Mutations in a minibinder against a DUF952 domain-containing protein

The binder covered a hydrophobic patch of leucine and phenylalanine, rimmed by charged side chains, on a DUF952 domain-containing protein from the fern family Pteridaceae.

Target sequence: MIPFRHIDDGFQYKSSLPQFDSYTLVMTGMEGESQQILYRISSFTELQNFKTTGLLHGNELDKSSGFIHLSKASQIASTLKKFFQGRPDLYLLSIDAEKLGDGVKYEKVDGVMASDSVFPHFYGPLGEFCPVPIEALLEVHKLELQEGKHILPF

Starting binder, 83 residues: MSEDFYISDAYMFIEANPKNRKVLLKVLKKRGLNEDDYLELNEENKKEILEEVADLIIKYSKDPKMKKIYKKYKKYLKELFSQ

Predicted starting complex, target first:
């Protein structure tokens, strides 16, 4: 419930996101906080390791791919349904995209979801496999199950 | 995922690799199924399909790391529900 705000001197860069996001945030001058949030669906073990070490190293899929798999908010429901249906002890991690710097690429994944198939993949700032730092973690929400379906906080 | 292994972990790994995904689609098509049909199967039928996919990947992948991973996944799949 209460997220967390951790003070730190995290890794910083001049951020410059890849140039193919479908649309920019078009707010009418919201008071200076255009924060792009990405998400990670994590097991309890991954979350515990993240909190203990300060680094999200990813699972075997991430390491084999060469990047950490993240999701947009709009992709979470379908990702849970396709890949995590009925699984207990999952957590939705909110990740501050600005703290990831230039290391995120938005890439099309064929055959996964027809209408929203462009996923954020974190390669790290040097293009070498790089964990997500704890400084990028904004919130943690446990995904409760009701009748075999995960309840989203949005 | 050190604590628990789920059938969907193997599925997700297969889906992410285009060559391996083609093997899955071929196995499904042989059974008259598409991917949407697969998602609606019970866990035992999913397990059986993914074991066959793992066997095929192990048999003809030329990548030693891929073979090792799928041998591990096949072992995990075999151990599910068998205690």
């Amino acid at each position: 419930m209460i997220p967390f705000r951790h003070i730190d001197d995290g890794f910083q860069y001049k951020s410059s996101l890849p140039q193919f996001d479908s649309y920019t945030l078009v707010m009418t001058g919201m008071e200076g906080e255009s924060q792009q949030i990405l998400y990670r669906i994590s097991s309890f073990t991954e979350l515990q390791n993240f909190k203990t070490t300060g680094l999200l190293h990813g699972n075997e899929l991430d390491k084999s791919s060469g990047f950490i798999h993240l999701s947009k908010a709009s992709q979470i429901a379908s990702t849970l349904k396709k890949f995590f249906q009925g699984r207990p002890d999952l957590y939705l991690l909110s990740i501050d995209a600005e703290k990831l710097g230039d290391g995120v690429k938005y890439e099309k994944v064929d055959g996964v979801m027809a209408s929203d198939s462009v996923f954020p993949h974190f390669y790290g700032p040097l293009g070498e496999f790089c964990p997500v730092p704890i400084e990028a973690l904004l919130e943690v929400h446990k995904l409760e199950l009701q009748e075999g379906k995960h309840i989203l906080p949005f | 995922m050190s604590e628990d292994f789920y059938i969907s972990d193997a599925y997700m790994f297969i889906e992410a690799n285009p060559k391996n995904r083609k093997v899955l689609l071929k196995v499904l098509k042989k059974r008259g199924l598409n991917e949407d049909d697969y998602l609606e199967l019970n866990e035992e039928n999913k397990k059986e399909i993914l074991e066959e996919v793992a066997d095929l990947i192990i048999k003809y992948s030329k990548d030693p790391k891929m073979k090792k991973i799928y041998k591990k996944y096949k072992k995990y799949l075999k151990e599910l529900f068998s205690q």

The binder's first helix lay across target L61, F83 and F84, with target E60 on the acidic rim and K82 and R87 on the basic one. Each mutant was compared with the baseline, the best design up to that point. Every structure, and every gain, loss or tie, was estimated by computation rather than measured.

1. With Y to H at position 6, affinity was predicted to fall. In a binder loop, Y6 had rested against target R87 and P88, and the smaller histidine kept only R87. The binder shifted, gaining contacts through D4 and E35 but losing others, including the hydrogen bond from S8 to the backbone of target F83.

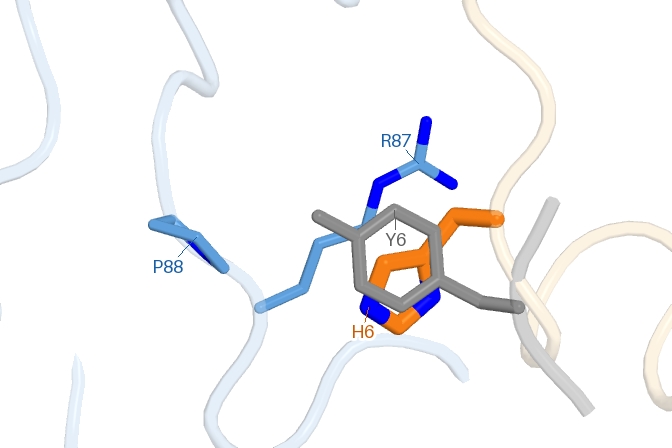
Y to H at position 6, with the old side chain gray, the new one orange and target R87 and P88 blue. These views use one predicted model apiece and draw its polar contacts as dashes; the text counts only contacts that most of the models share.

2. The expected effect of A to H at position 16 was much weaker binding. A16, in the first helix, sat against target L61, and the mutant could not be placed reliably. There was probably too little room for a polar ring.

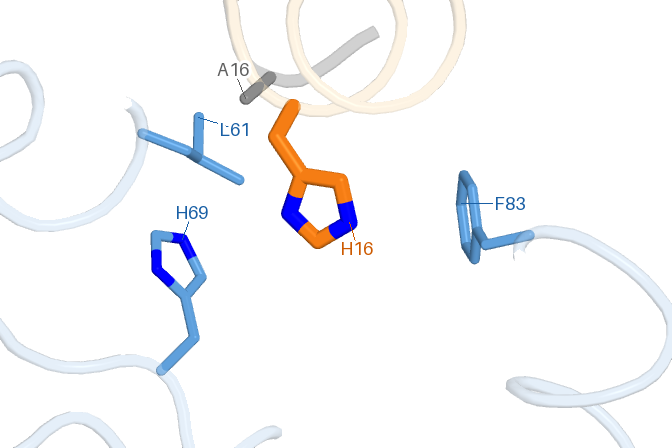
A to H at position 16, with target L61, H69 and F83.

3. The binder bearing Y to R at position 6 and M to I at position 12 was modelled as binding far less tightly than the baseline. No convincing complex emerged. Arginine may have been repelled by target R87, or branched isoleucine may have lacked methionine's reach across target L61, F83 and F84.

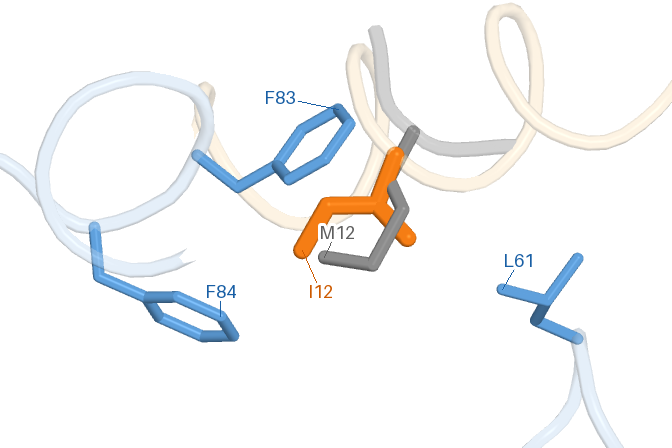
M to I at position 12, with target L61, F83 and F84.

4. When the binder carried S to H at position 2 and Y to S at position 6, predicted affinity dropped steeply. Its placement became uncertain. S2 had only grazed target T45, so losing the ring against target R87 and P88 seemed the likelier cause, though neither mutation was tested alone.

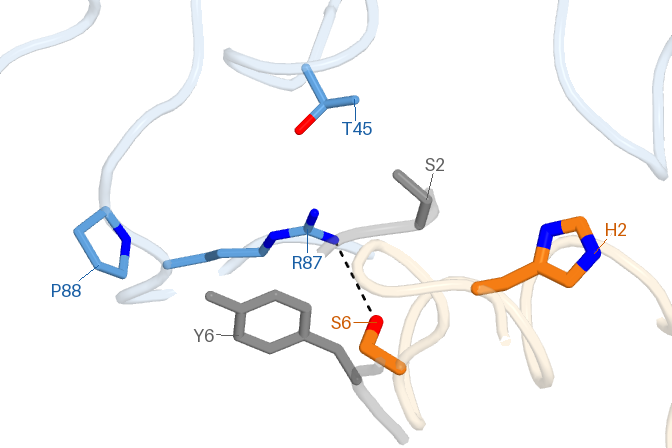
S to H at position 2 and Y to S at position 6, with target T45, R87 and P88.

5. The computed effect of N to I at position 17 was weaker binding. Neither side chain at this loop position held a steady contact with the target, and binder E15 gained packing against target K82. The contacts did not explain the loss.

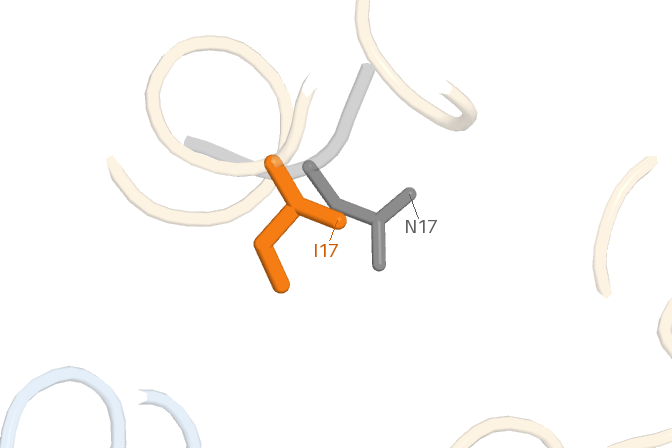
N to I at position 17, with no target residue close enough to draw.

6. The mutant with D to L at position 9 was expected to hold the target far more loosely than the baseline. D9, in the first helix, had formed a salt bridge with target R87. Leucine could not pair with that charge, which plausibly explained why no dependable pose was found.

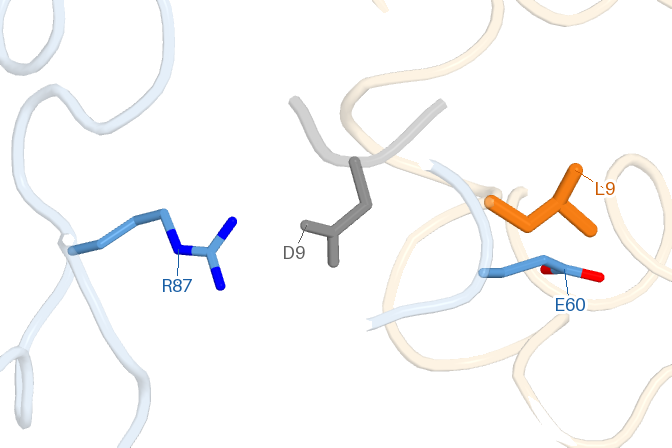
D to L at position 9, laid onto the earlier pose, with target E60 and R87.

7. With E to Y at position 15, predicted affinity rose. E15, in the first helix, had formed a salt bridge with target K82 and touched F83. Tyrosine lay against target K82, F83 and V112 and hydrogen-bonded to K82 and the G111 backbone, so its ring and hydroxyl apparently more than repaid the lost charge pair. Binder R21, E35 and K46 gained polar contacts with target D110, K82 and Q85, respectively, while binder Y11 left K82. This became the baseline.

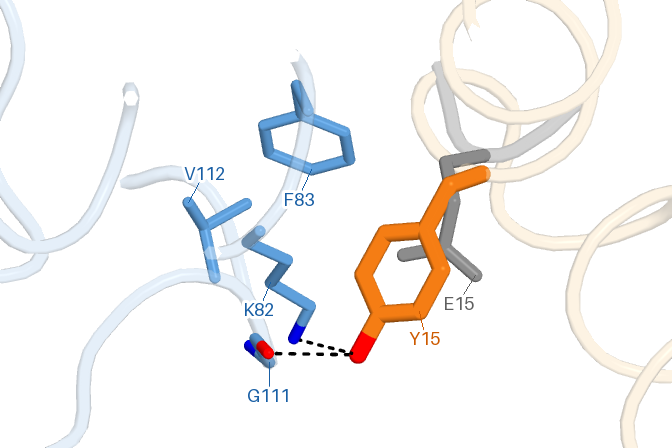
E to Y at position 15, with target K82, F83, G111 and V112.

8. The expected result of I to F at position 69 was a large loss of binding. I69, in the fifth helix, had only brushed target E60, and phenylalanine found no lasting contact. The binder moved, perhaps to accommodate the ring. Its K72 and Y73 lost their salt bridge and hydrogen bond to target E60, and its F13 left target S64.

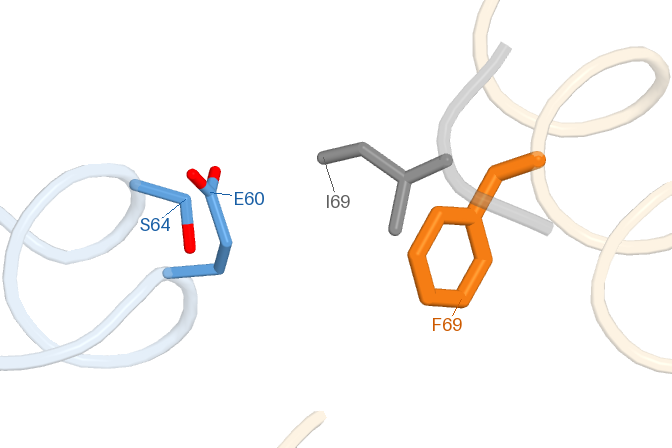
I to F at position 69, with target E60 and S64.

9. The binder bearing Y to D at position 11 and E to V at position 40 was predicted to bind far more weakly than the baseline. It had no well-defined pose. Y11 had leaned on target F83, whereas E40 had no regular partner. A carboxylate beside that ring may have been costly, but the two effects could not be separated.

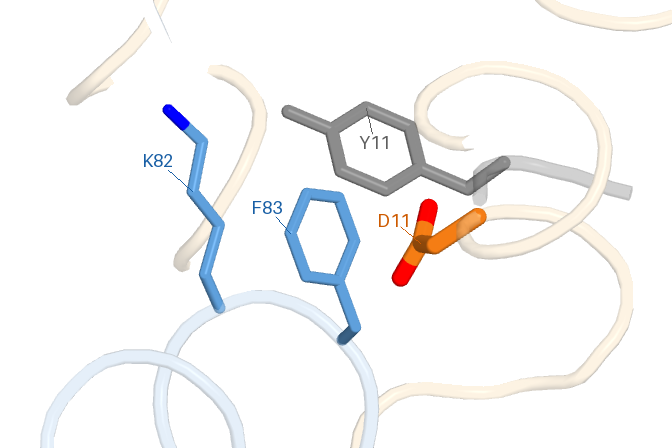
Y to D at position 11, laid onto the earlier pose, with target K82 and F83.

10. With R to K at position 21, computed affinity held about steady. R21, in the second helix, had hydrogen-bonded to the backbone of target D110, while lysine merely skimmed D110 and G111. That bond seemed to count for little, and the baseline kept arginine.

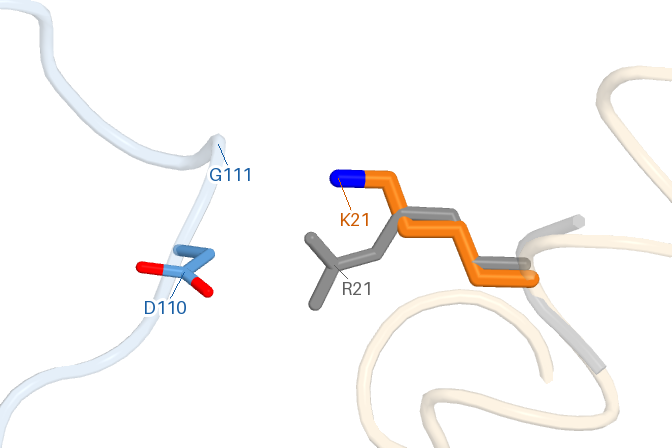
R to K at position 21, with target D110 and G111.

11. The predicted effect of M to S at position 12 with R to Y at position 21 was much weaker binding. Serine scarcely reached target L61 and F83 and lost F84. Binder Y21 bonded to the backbone of target G111 in place of D110, and binder Y11 regained target K82. Emptying the hydrophobic centre was a plausible cause, although neither mutation was isolated.

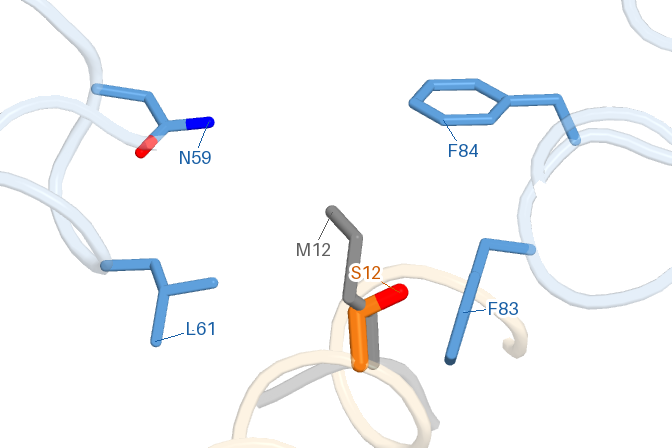
M to S at position 12, with target N59, L61, F83 and F84.

12. The mutant with F to R at position 13 was modelled as engaging far less tightly than the baseline. F13, in the first helix, had covered target E60, L61 and S64. Arginine gave no credible complex despite the nearby acid, suggesting that this site needed nonpolar packing more than a complementary charge.

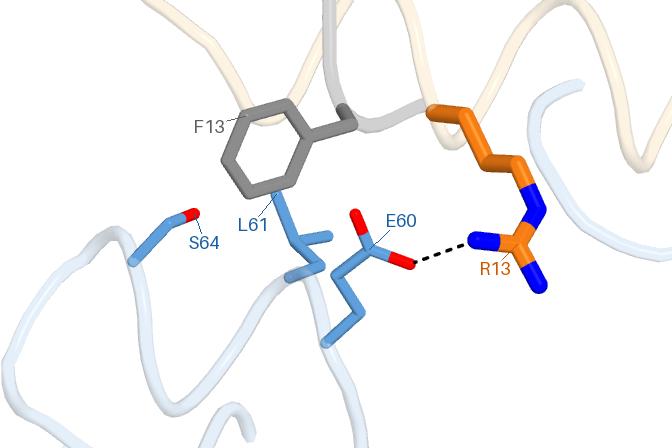
F to R at position 13, with target E60, L61 and S64.

13. When the binder carried M to Q at position 1, predicted affinity was essentially unchanged. The terminal methionine had touched target T45 and glutamine did not settle there, so the contact appeared dispensable. The mutation was not kept.

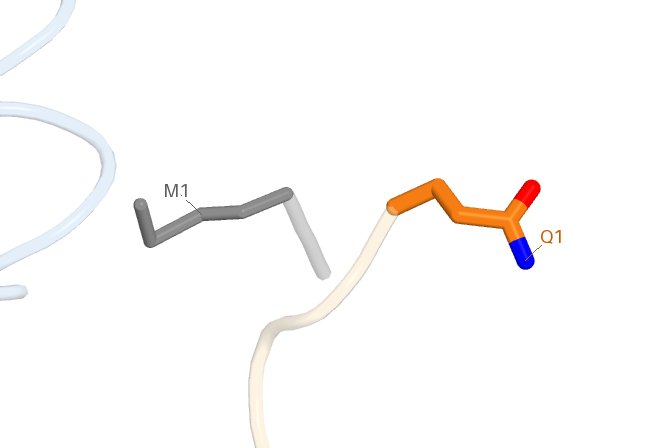
M to Q at position 1, with the old binder laid onto the new pose and no target residue near enough to draw.

14. The expected effect of Y to L at position 15 was a sharp weakening of binding. The mutant could not be positioned with confidence. Leucine had no hydroxyl for target K82 and G111, and presumably could not span target F83 and V112 as the ring had.

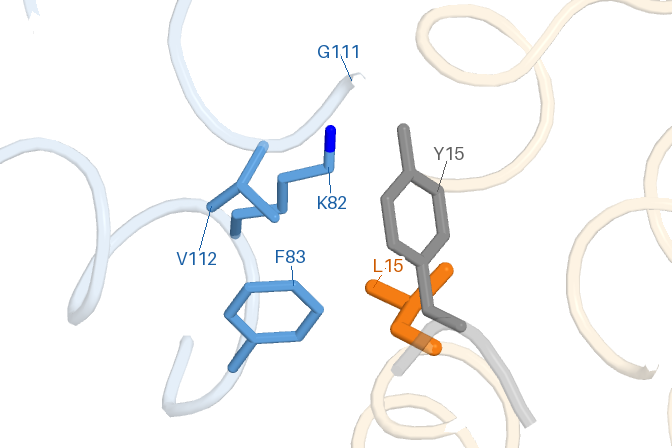
Y to L at position 15, laid onto the earlier pose, with target K82, F83, G111 and V112.

15. The binder bearing Y to E at position 11 and F to A at position 13 was computed to bind far less tightly than the baseline. Its pose was unresolved. The first helix had lost two rings, one from target F83 and one from around target L61, and either loss might have sufficed.

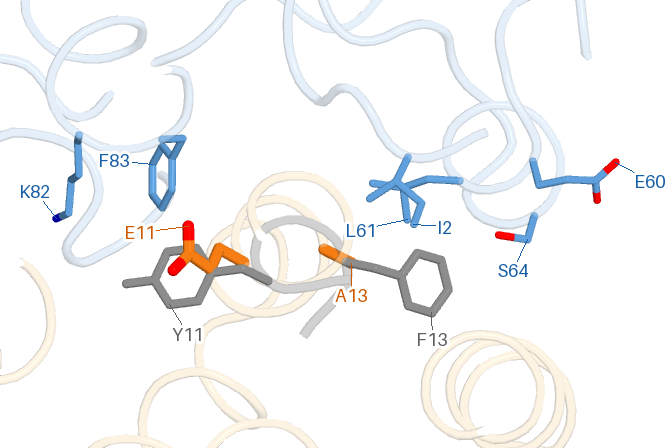
Y to E at position 11 and F to A at position 13, with target E60, L61, S64, K82 and F83.

16. With E to H at position 35, predicted affinity fell a long way. E35, in the third helix, had formed a salt bridge with target K82, which histidine hardly touched. Binder K46 also lost its hydrogen bond to target Q85. A mostly neutral ring seemed a poor substitute for the acid.

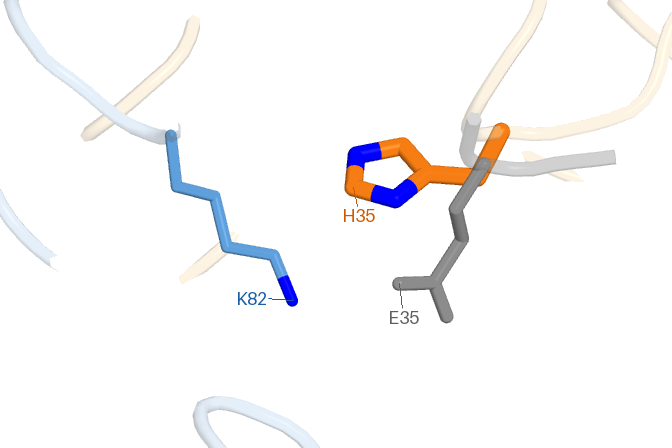
E to H at position 35, with target K82.

17. The computed effect of L to I at position 39 was binding of about the same strength. This third-helix residue stayed against target K82 and added a backbone hydrogen bond to target Q85, while binder K46 lost its own bond to Q85. The changes may have cancelled, and the baseline stood.

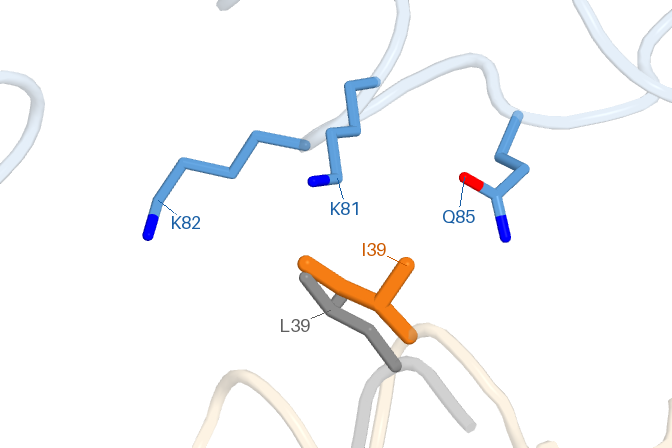
L to I at position 39, with target K81, K82 and Q85.

18. The binder bearing Y to H at position 6 and L to I at position 39 was predicted to engage more tightly than the baseline. H6 kept target R87 but lost P88, and I39 lay against target K82 and Q85. Binder D4 and R21 gained hydrogen bonds to target T45 and the G111 backbone, while binder M12 and K46 let go of target L61 and Q85. Histidine alone had hurt the starting design and isoleucine alone had been neutral, so the benefit apparently depended on context. Both mutations entered the baseline.

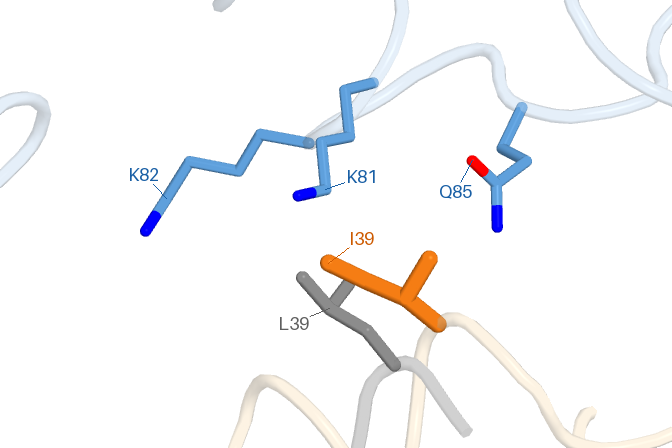
L to I at position 39, with target K81, K82 and Q85.

19. With S to Y at position 8, affinity was predicted to drop sharply. S8, in the first helix, had hydrogen-bonded to target R87. No trustworthy pose remained, probably because tyrosine was too bulky for so close an approach.

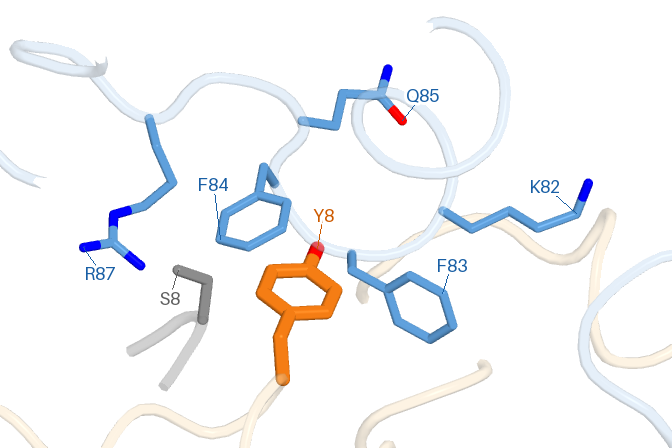
S to Y at position 8, with target K82, F83, F84, Q85 and R87.

The best design was mutant 18, which carried Y to H at position 6, E to Y at position 15 and L to I at position 39. It was predicted to bind far better than the starting design, through a confidently modelled interface.

Final binder: MSEDFHISDAYMFIYANPKNRKVLLKVLKKRGLNEDDYIELNEENKKEILEEVADLIIKYSKDPKMKKIYKKYKKYLKELFSQ

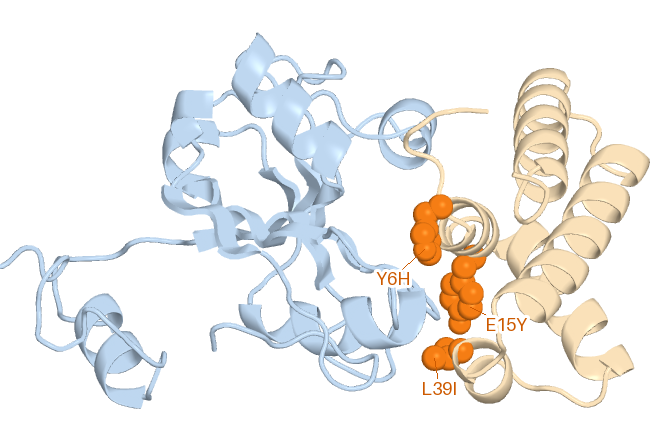
The final complex, with the target pale blue, the binder pale orange and the side chains that differ from the start as orange spheres.

The predictions favored a first helix that covered the target's hydrophobic patch, with binder Y11 and M12 on target F83, M12 also on F84, and binder F13 on target L61. The case for positions 11 and 12 was less direct, since they were changed only in double mutants. At position 15, tyrosine outdid both glutamate and leucine, apparently by combining packing with hydrogen bonds to target K82 and G111.

Around that centre, the predictions favored matched charges: binder D9 for target R87, binder E35 for target K82, and binder K72, helped by Y73, for target E60. Binder positions 1, 21 and 39 tolerated glutamine, lysine and isoleucine, respectively, while histidine at 6 was favored only alongside Y15 and I39. They disfavored bulkier side chains at 8, 16 and 69, isoleucine at 17, loss of the acids at 9 and 35, and small or charged replacements for the large side chains over the hydrophobic patch.